# Nanobody substitutions against a Variovorax CdiI immunity protein

The binder, a nanobody, covered one face of a helix and the edge of a strand on a CdiI immunity protein domain-containing protein from an unclassified *Variovorax*. All structures and binding effects described here came from computation, not experiment.

Target sequence: MTELRYLDFDYSEDTEGHGTFDAMASTTPEKTHEVLAEIEQVLAWAQATFPDGRGALDDCATWDYDLQQTRETPRFDTVTFSLVGTEDFCTALRERFALD

Starting nanobody: QVQLVESGGGSVQAGGSLRLSCVASGDTSGIFQYGWFRQAPGKEREGVAALFKSLGYGYYADSVKGRFTVSLDNAKNTVYLQMNSLKPEDTALYYCAASERPDADADGPDEYAYWGQGTQVTVSA

Co-folded model of the target and the binder:
């Protein structure tokens, strides 16, 4: 079981059953690497599990993501990470990373 | 079972540029991160730059930030280190490394399982 120490997702779903997982982490710049390493783990898993599935869900893709990094102050970085996917993707993600 | 082969080292005058290449072969599907390290004679090996494979995001030691750029060509399984504004203190044997650990520390050589043979970079005053 892979433990996520920094990513804490909020979940929402549209009327077509497509889910969105949103996470935001604010850390010192020294720890930003650890946040990005967690995101890398998630993306590596997604690509391995759904290898041809990345893209716009409106174009029949399975999943997509967005990543933003913002320097809030000299002492804090904020990383915002969003995943969107089909019902199958969302179910697999919850199981892989023990999300609730 | 990943093999790494560096190339592109050589001699250059201070202020010059070099681009190092690292070709990864074998099963790279388990690699989370590539790193560049260097070791000068009589010194400990130090981390220079690293890159998250899926994100394509590079990060750097303070001593090289703004001068060096790491990148990945996924189609060729080749990691590059572009070194600009070189200084004599950049003289070292440069190693490419790869990690299968999801939580590898960019500057921790113990976190990397795969290493190349090294390529020499020499910067004269």
């Amino acid at each position: 079981m892979t433990e996520l120490r920094y990513l804490d997702f909020d979940y929402s779903e549209d009327t077509e059953g497509h889910g969105t997982f949103d996470a935001m982490a604010s850390t010192t710049p020294e720890k930003t690497h650890e946040v990005l390493a967690e995101i890398e783990q998630v993306l590596a898993w997604a690509q391995a599990t759904f290898p041809d599935g990345r893209g716009a869900l409106d174009d029949c893709a399975t999943w997509d993501y967005d990543l933003q990094q913002t320097r809030e102050t000299p002492r804090f970085d904020t990383v915002t990470f969003s995943l969107v996917g089909t019902e199958d993707f969302c179910t697999a993600l919850r199981e892989r990373f023990a999300l609730d | 079972q990943v093999q790494l082969v560096e190339s592109g080292g050589g001699s250059v005058q201070a202020g010059g540029s070099l681009r190092l290449s690292c070709v990864a072969s074998g099963d790279t599907s388990g690699i989370f991160q590539y790193g560049w390290f260097r070791q000068a004679p009589g010194k400990e090996r130090e981390g220079v730059a690293a890159l998250f494979k899926s994100l394509g995001y590079g990060y750097y030691a303070d001593s090289v930030k703004g001068r060096f750029t790491v990148s990945l060509d996924n189609a060729k399984n080749t990691v590059y280190l572009q070194m600009n504004s070189l200084k004599p203190e950049d003289t070292a044997l440069y190693y490419c490394a790869a990690s299968e650990r999801p939580d590898a520390d960019a500057d921790g050589p113990d976190e990397y399982a795969y290493w190349g043979q090294g390529t020499q970079v020499t910067v004269s005053a």

Numbering is sequential along each chain, without an antibody scheme. Initially, the binder's CDR2 loop lay along the target helix from His33 to Leu43 and reached Gln69 on the strand. CDR1 met target Glu40, Gln41 and Ala44, while CDR3 touched His33 and Gln41. Each round made substitutions in the best binder so far, called the parent.

## Round 1: Phe32→Leu, Asp105→Glu

Phe32 in CDR1 rested against target Glu40, Gln41 and Ala44, and Asp105 in CDR3 grazed target His33. The modelled interaction was essentially unchanged, and the parent was kept. Leu32 only brushed the same three residues, while Glu105 lay near the like-charged target Glu34. Close packing at position 32 therefore seemed dispensable.

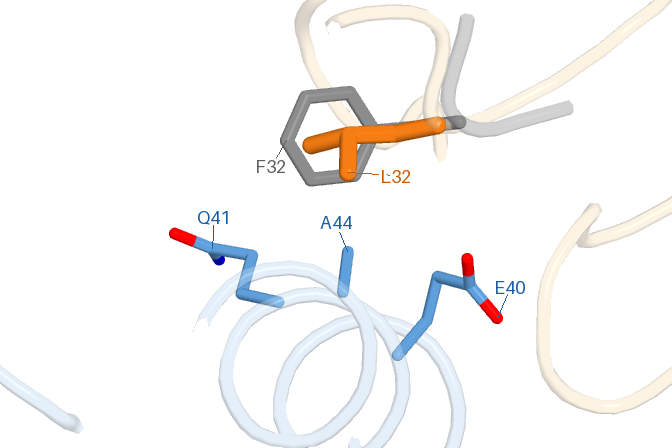
Phe32→Leu beside target Glu40, Gln41 and Ala44, with the old side chain gray, the new one orange and target residues blue. Only one of the repeated predictions is pictured each time, with dashes for its possible hydrogen bonds; the description keeps to bonds found in a majority of the models.

## Round 2: Phe32→Lys, Phe52→Leu, Tyr57→Leu, Ala106→Pro

In CDR2, Phe52 covered target His33, Leu36, Ala37 and Glu40, and Tyr57 touched target Leu36 and hydrogen-bonded to Gln69. Phe32 sat further along the helix, and Ala106 in CDR3 skimmed target His33. The variant was a far poorer predicted binder and was discarded. It could not be placed reliably, perhaps because three aromatic rings were lost together.

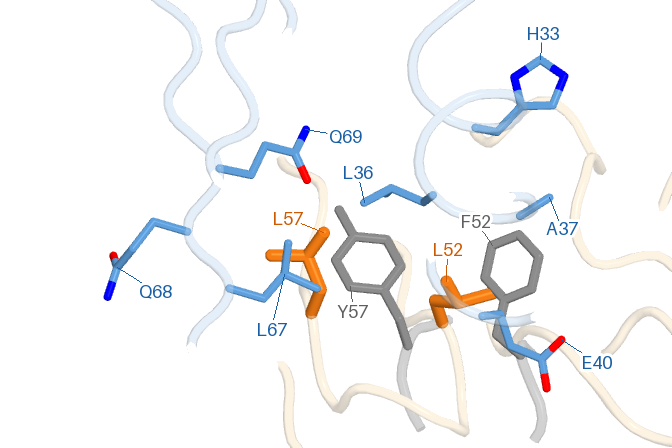
Phe52→Leu and Tyr57→Leu, with target residues including His33, Leu36 and Gln69.

## Round 3: Phe32→Asn, Phe52→Met

Together, these phenylalanines spanned the target helix from His33 to Ala44. Replacing both made the nanobody less likely to bind, by the model, so the parent stayed. No dependable pose emerged. Flexible methionine may have been a poor substitute for a flat ring, although the asparagine could also have contributed.

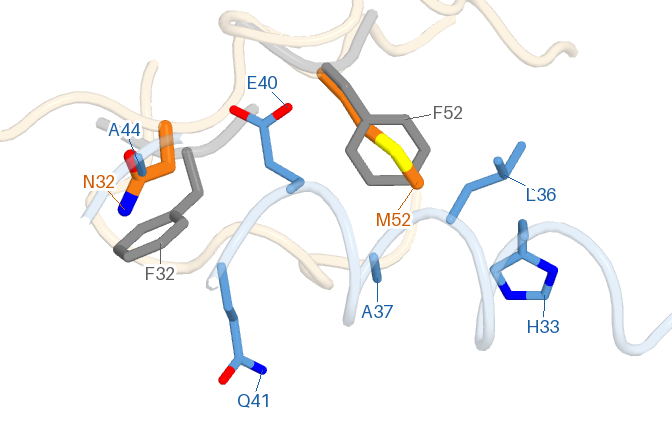
Phe52→Met and Phe32→Asn, with target residues including Leu36, Glu40 and Ala44.

## Round 4: Ser54→Val

Ser54 in CDR2 hydrogen-bonded to target Glu40 through both backbone and side chain, and touched Leu43. With valine, the modelled interface improved, and this variant became the parent. Val54 kept the backbone bond and packed against target Glu40, Leu43, Ala44 and Gln47. Broader packing probably outweighed the loss of the hydroxyl and of the bond from binder Tyr57 to target Gln69.

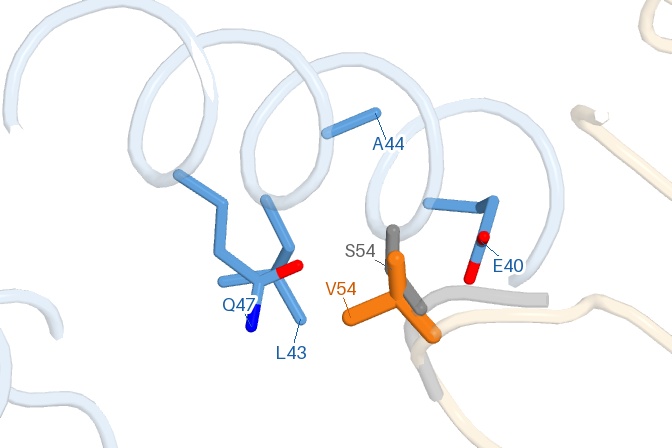
Ser54→Val with target Glu40, Leu43, Ala44 and Gln47.

## Round 5: Leu55→Ile, Pro102→Ala

Leu55 in CDR2 nestled among target Leu36, Ile39, Glu40 and Leu43, while Pro102 in CDR3 met target Gln41 through packing and a backbone hydrogen bond. The modelled interaction got weaker, and neither substitution was kept. Ile55 now packed against target Leu36 and Leu67, and Ala102 lacked the bond to Gln41. Reduced helix contact or the missing bond could have been responsible.

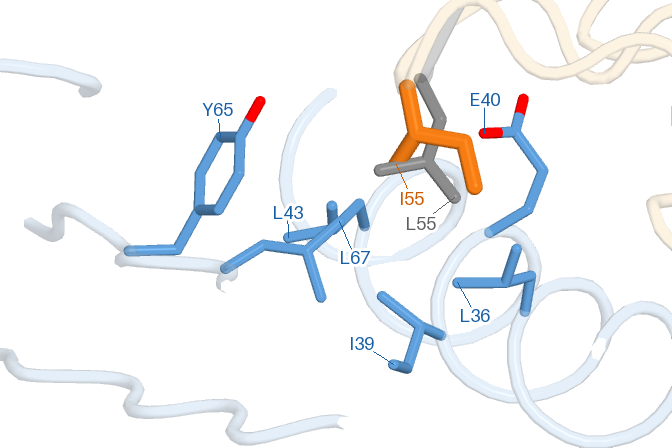
Leu55→Ile, with target residues including Leu36, Ile39, Leu43 and Leu67.

## Round 6: Val54→Thr

Val54 contacted target Glu40, Leu43, Ala44 and Gln47. Threonine gave a comparable predicted binder, leaving the parent in place. Its hydroxyl bonded to target Glu40, but its packing narrowed to Leu43, apparently an even trade between similarly shaped residues.

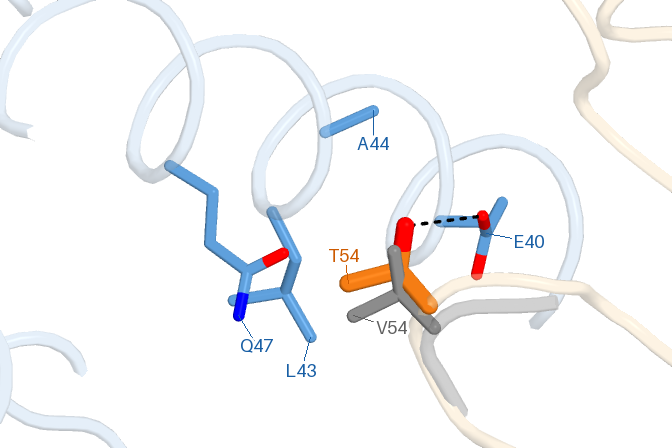
Val54→Thr with target Glu40, Leu43, Ala44 and Gln47.

## Round 7: Phe32→Met, Tyr57→Phe

In the parent, Phe32 leaned on target Glu40 and Gln41, and Tyr57 on target Leu36. The modelled interface deteriorated, and the pair was dropped. Met32 shifted to target Ala44, whereas Phe57 still met Leu36. Either that shift or the missing tyrosine hydroxyl may have mattered.

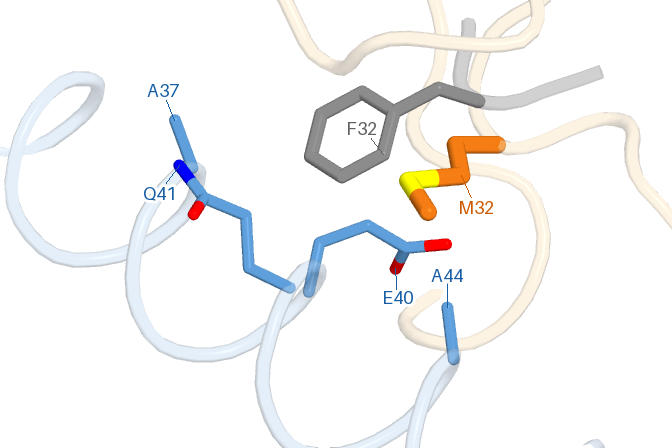
Phe32→Met with target Ala37, Glu40, Gln41 and Ala44.

## Round 8: Val54→Lys, Pro102→Arg

Val54 lay against the target helix from Glu40 to Gln47, and Pro102 against target Gln41. By the model, the variant was far less likely to bind, and it was set aside. Its position on the target was uncertain. Despite the acidic target Glu40 nearby, long cationic side chains may have been difficult to accommodate.

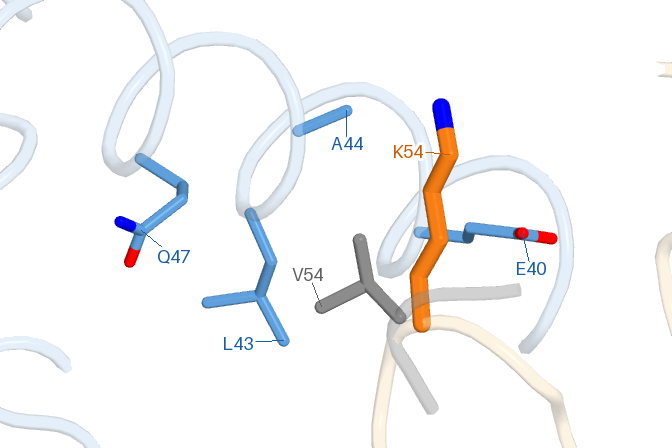
Val54→Lys with target Glu40, Leu43, Ala44 and Gln47.

## Round 9: Leu55→Lys, Tyr57→Asp, Tyr59→Thr, Pro102→Asp

Leu55 and Tyr57 shared target Leu36, Tyr59 in CDR2 rested on target His33, and Pro102 met target Gln41. A much poorer predicted binder resulted, and the parent was retained. No trustworthy arrangement was found. Burying charges against a hydrophobic patch is costly, which offered one plausible explanation among four simultaneous changes.

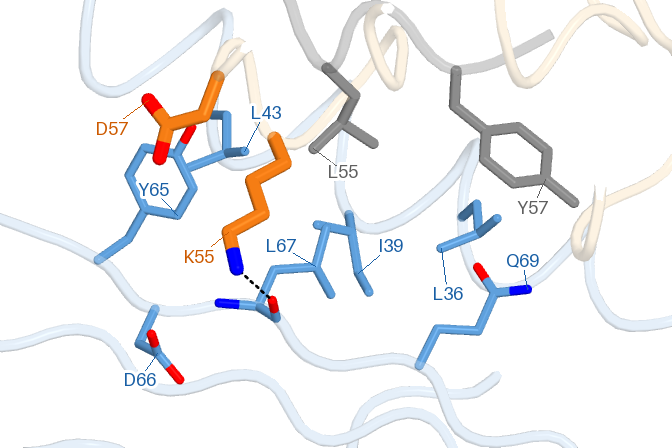
Leu55→Lys and Tyr57→Asp, with target residues including Leu36, Ile39, Leu43 and Leu67.

## Round 10: Tyr59→Trp

Tyr59 packed against target His33 alone. This single substitution made the modelled interaction weaker and was not adopted. Trp59 reached no additional target residue, and binder Phe32 lost contact with target Glu40. The larger ring may have disturbed the seating of the nanobody.

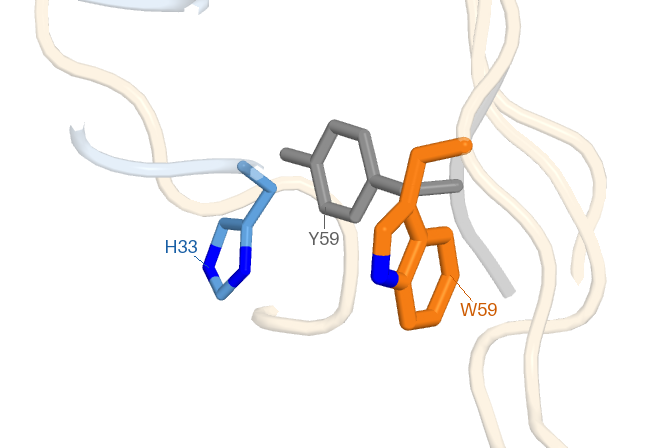
Tyr59→Trp with target His33.

## Round 11: Phe32→Leu, Val54→Thr, Leu55→Ile, Pro102→Ala

Phe32, Val54 and Leu55 surrounded target Glu40, with Pro102 at the neighbouring Gln41. The modelled interface improved, and all four substitutions passed into the new parent. Leu32 contacted target Glu40, Gln41 and Ala44, and the Thr54 hydroxyl bonded to Glu40. Ile55 bridged target Leu36 and Leu67, and Ala102 met target Ala37 and Glu40. Binder Phe52, Tyr57 and Ala104 also gained contacts with target His33.

Each substitution had appeared earlier in a neutral or unfavourable round. The benefit therefore probably arose from their combination, which may have let the loops settle differently.

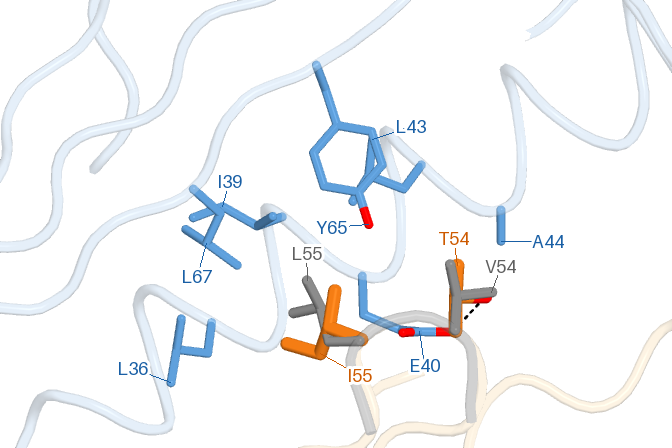
Leu55→Ile and Val54→Thr, with target residues including Leu36, Glu40, Leu43 and Leu67.

## Round 12: Phe52→Tyr, Lys53→Tyr

Phe52 lay over target His33, Leu36, Ala37 and Glu40, while its CDR2 neighbour Lys53 scarcely reached Glu40. The modelled interaction became far weaker, so the parent stood. There was no reliable complex to inspect. The added hydroxyl at position 52 may have lacked room, or Tyr53 may have distorted the loop.

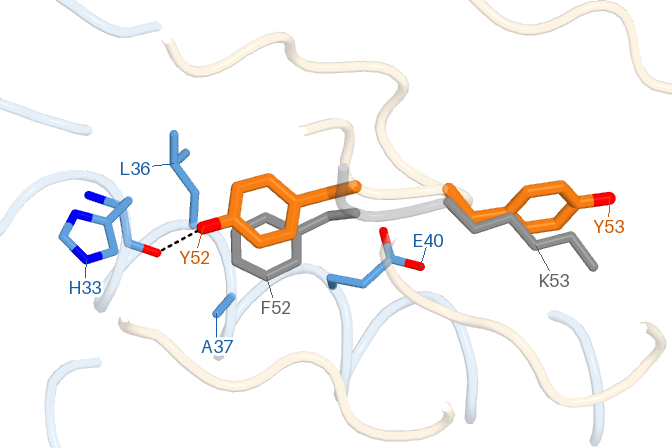
Phe52→Tyr and Lys53→Tyr with target His33, Leu36, Ala37 and Glu40.

## Round 13: Leu32→Met, Ile55→Leu

Leu32 touched target Glu40, Gln41 and Ala44, and Ile55 touched target Leu36 and Leu67. The variant was about as likely to bind, by the model, and did not replace the parent. Met32 lost target Glu40, while Leu55 exchanged target Leu67 for Ile39, Glu40 and Leu43. In this background, both positions appeared to tolerate similar hydrophobic residues.

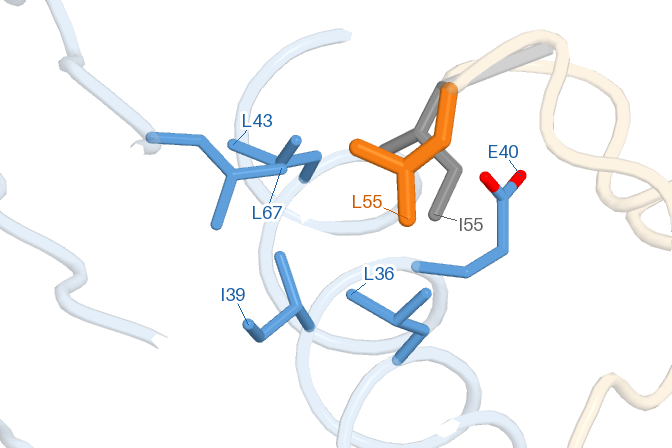
Ile55→Leu with target Leu36, Ile39, Glu40, Leu43 and Leu67.

## Round 14: Ser99→Ala, Ala106→Ile

Neither of these CDR3 residues contacted the target consistently. The variant was a better predicted binder and became the parent. The new residues also made no lasting contact, so direct packing did not explain the gain. Elsewhere, binder Asp105 gained a hydrogen bond to target His33, Tyr57 reached target Leu67, and Leu32 loosened from the helix. An altered CDR3 conformation was a possible cause.

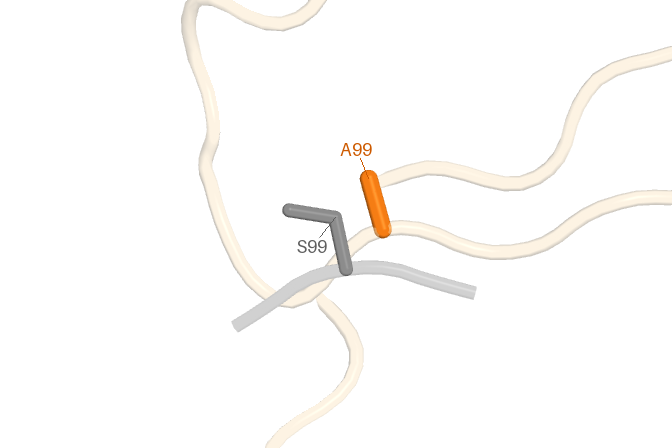
Ser99→Ala, with no target residue near enough to be drawn.

## Round 15: Leu32→Phe, Phe52→Trp, Tyr57→Glu, Asp105→Met

Leu32 only grazed the helix, whereas Phe52 retained its site around target Leu36 and Ala37. Tyr57 touched target Leu36, Leu67 and Gln69, and Asp105 bonded to target His33. The modelled interface deteriorated sharply, and the variant was abandoned. Its binding mode was unresolved, but excess bulk at position 52, a charge beside the target leucines and the loss of Asp105 were all candidate causes.

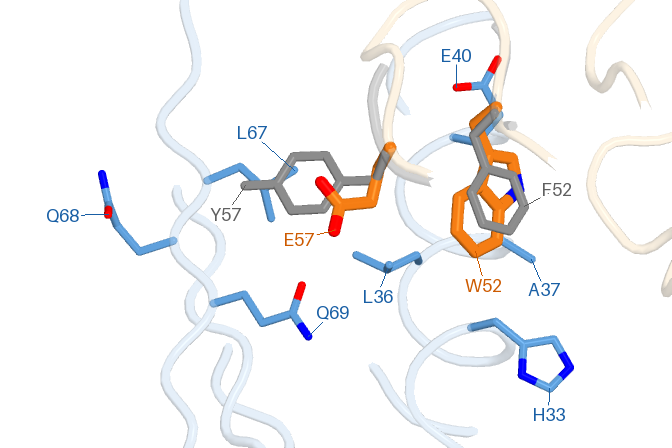
Phe52→Trp and Tyr57→Glu, with the variant laid onto the parent's pose, beside target residues including His33, Leu36 and Leu67.

## Round 16: Phe52→Val, Asp103→Glu

Phe52 contacted target His33, Leu36, Ala37 and Glu40, and Asp103 in CDR3 brushed target Ala37. These substitutions left the nanobody much less likely to bind, by the model, and were not carried forward. No placement was convincing. Valine was probably too small to replace the ring, although an effect of Glu103 could not be excluded.

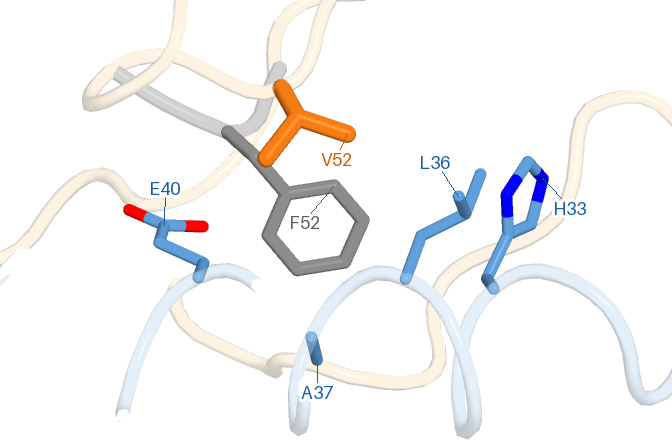
Phe52→Val with target His33, Leu36, Ala37 and Glu40.

## The final design and the target's preferences

The round 14 variant was the best overall and a far better predicted binder than the starting nanobody. It carried Phe32→Leu, Ser54→Thr, Leu55→Ile, Ser99→Ala, Pro102→Ala and Ala106→Ile.

Final sequence: QVQLVESGGGSVQAGGSLRLSCVASGDTSGILQYGWFRQAPGKEREGVAALFKTIGYGYYADSVKGRFTVSLDNAKNTVYLQMNSLKPEDTALYYCAAAERADADIDGPDEYAYWGQGTQVTVSA

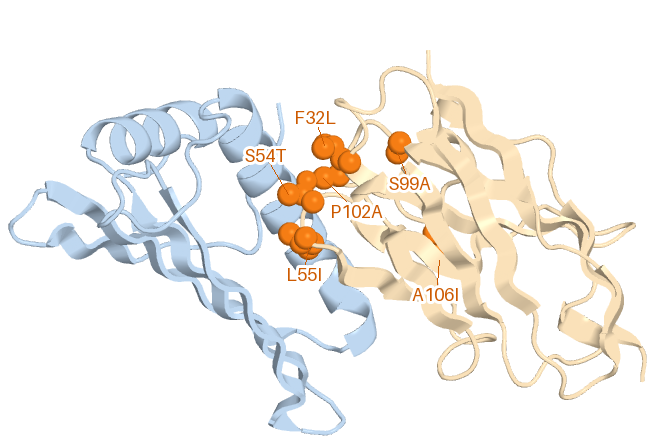
The final complex, with the target pale blue, the binder pale orange and side chains that differ from the start as orange spheres.

The predictions favoured an interface carried by CDR2, with phenylalanine at binder position 52 covering target His33, Leu36, Ala37 and Glu40. Every variant that replaced it fared worse, although none changed it alone. Position 54 suited a small branched residue, valine or threonine, and position 55 suited leucine or isoleucine depending on the background. Both positions bonded to target Glu40 through the backbone. Tyrosine was retained at 57, beside target Leu36 and the strand, and was preferred to tryptophan at 59, against target His33.

Outside CDR2, the best model placed Ala102 against the helix and bonded Asp105 to target His33, while position 32 accepted several hydrophobic residues in some combinations. Ala99 and Ile106 helped as a pair, apparently indirectly. The predictions argued against combinations that resized Phe52 or introduced charges at binder positions 54, 55, 57 or 102.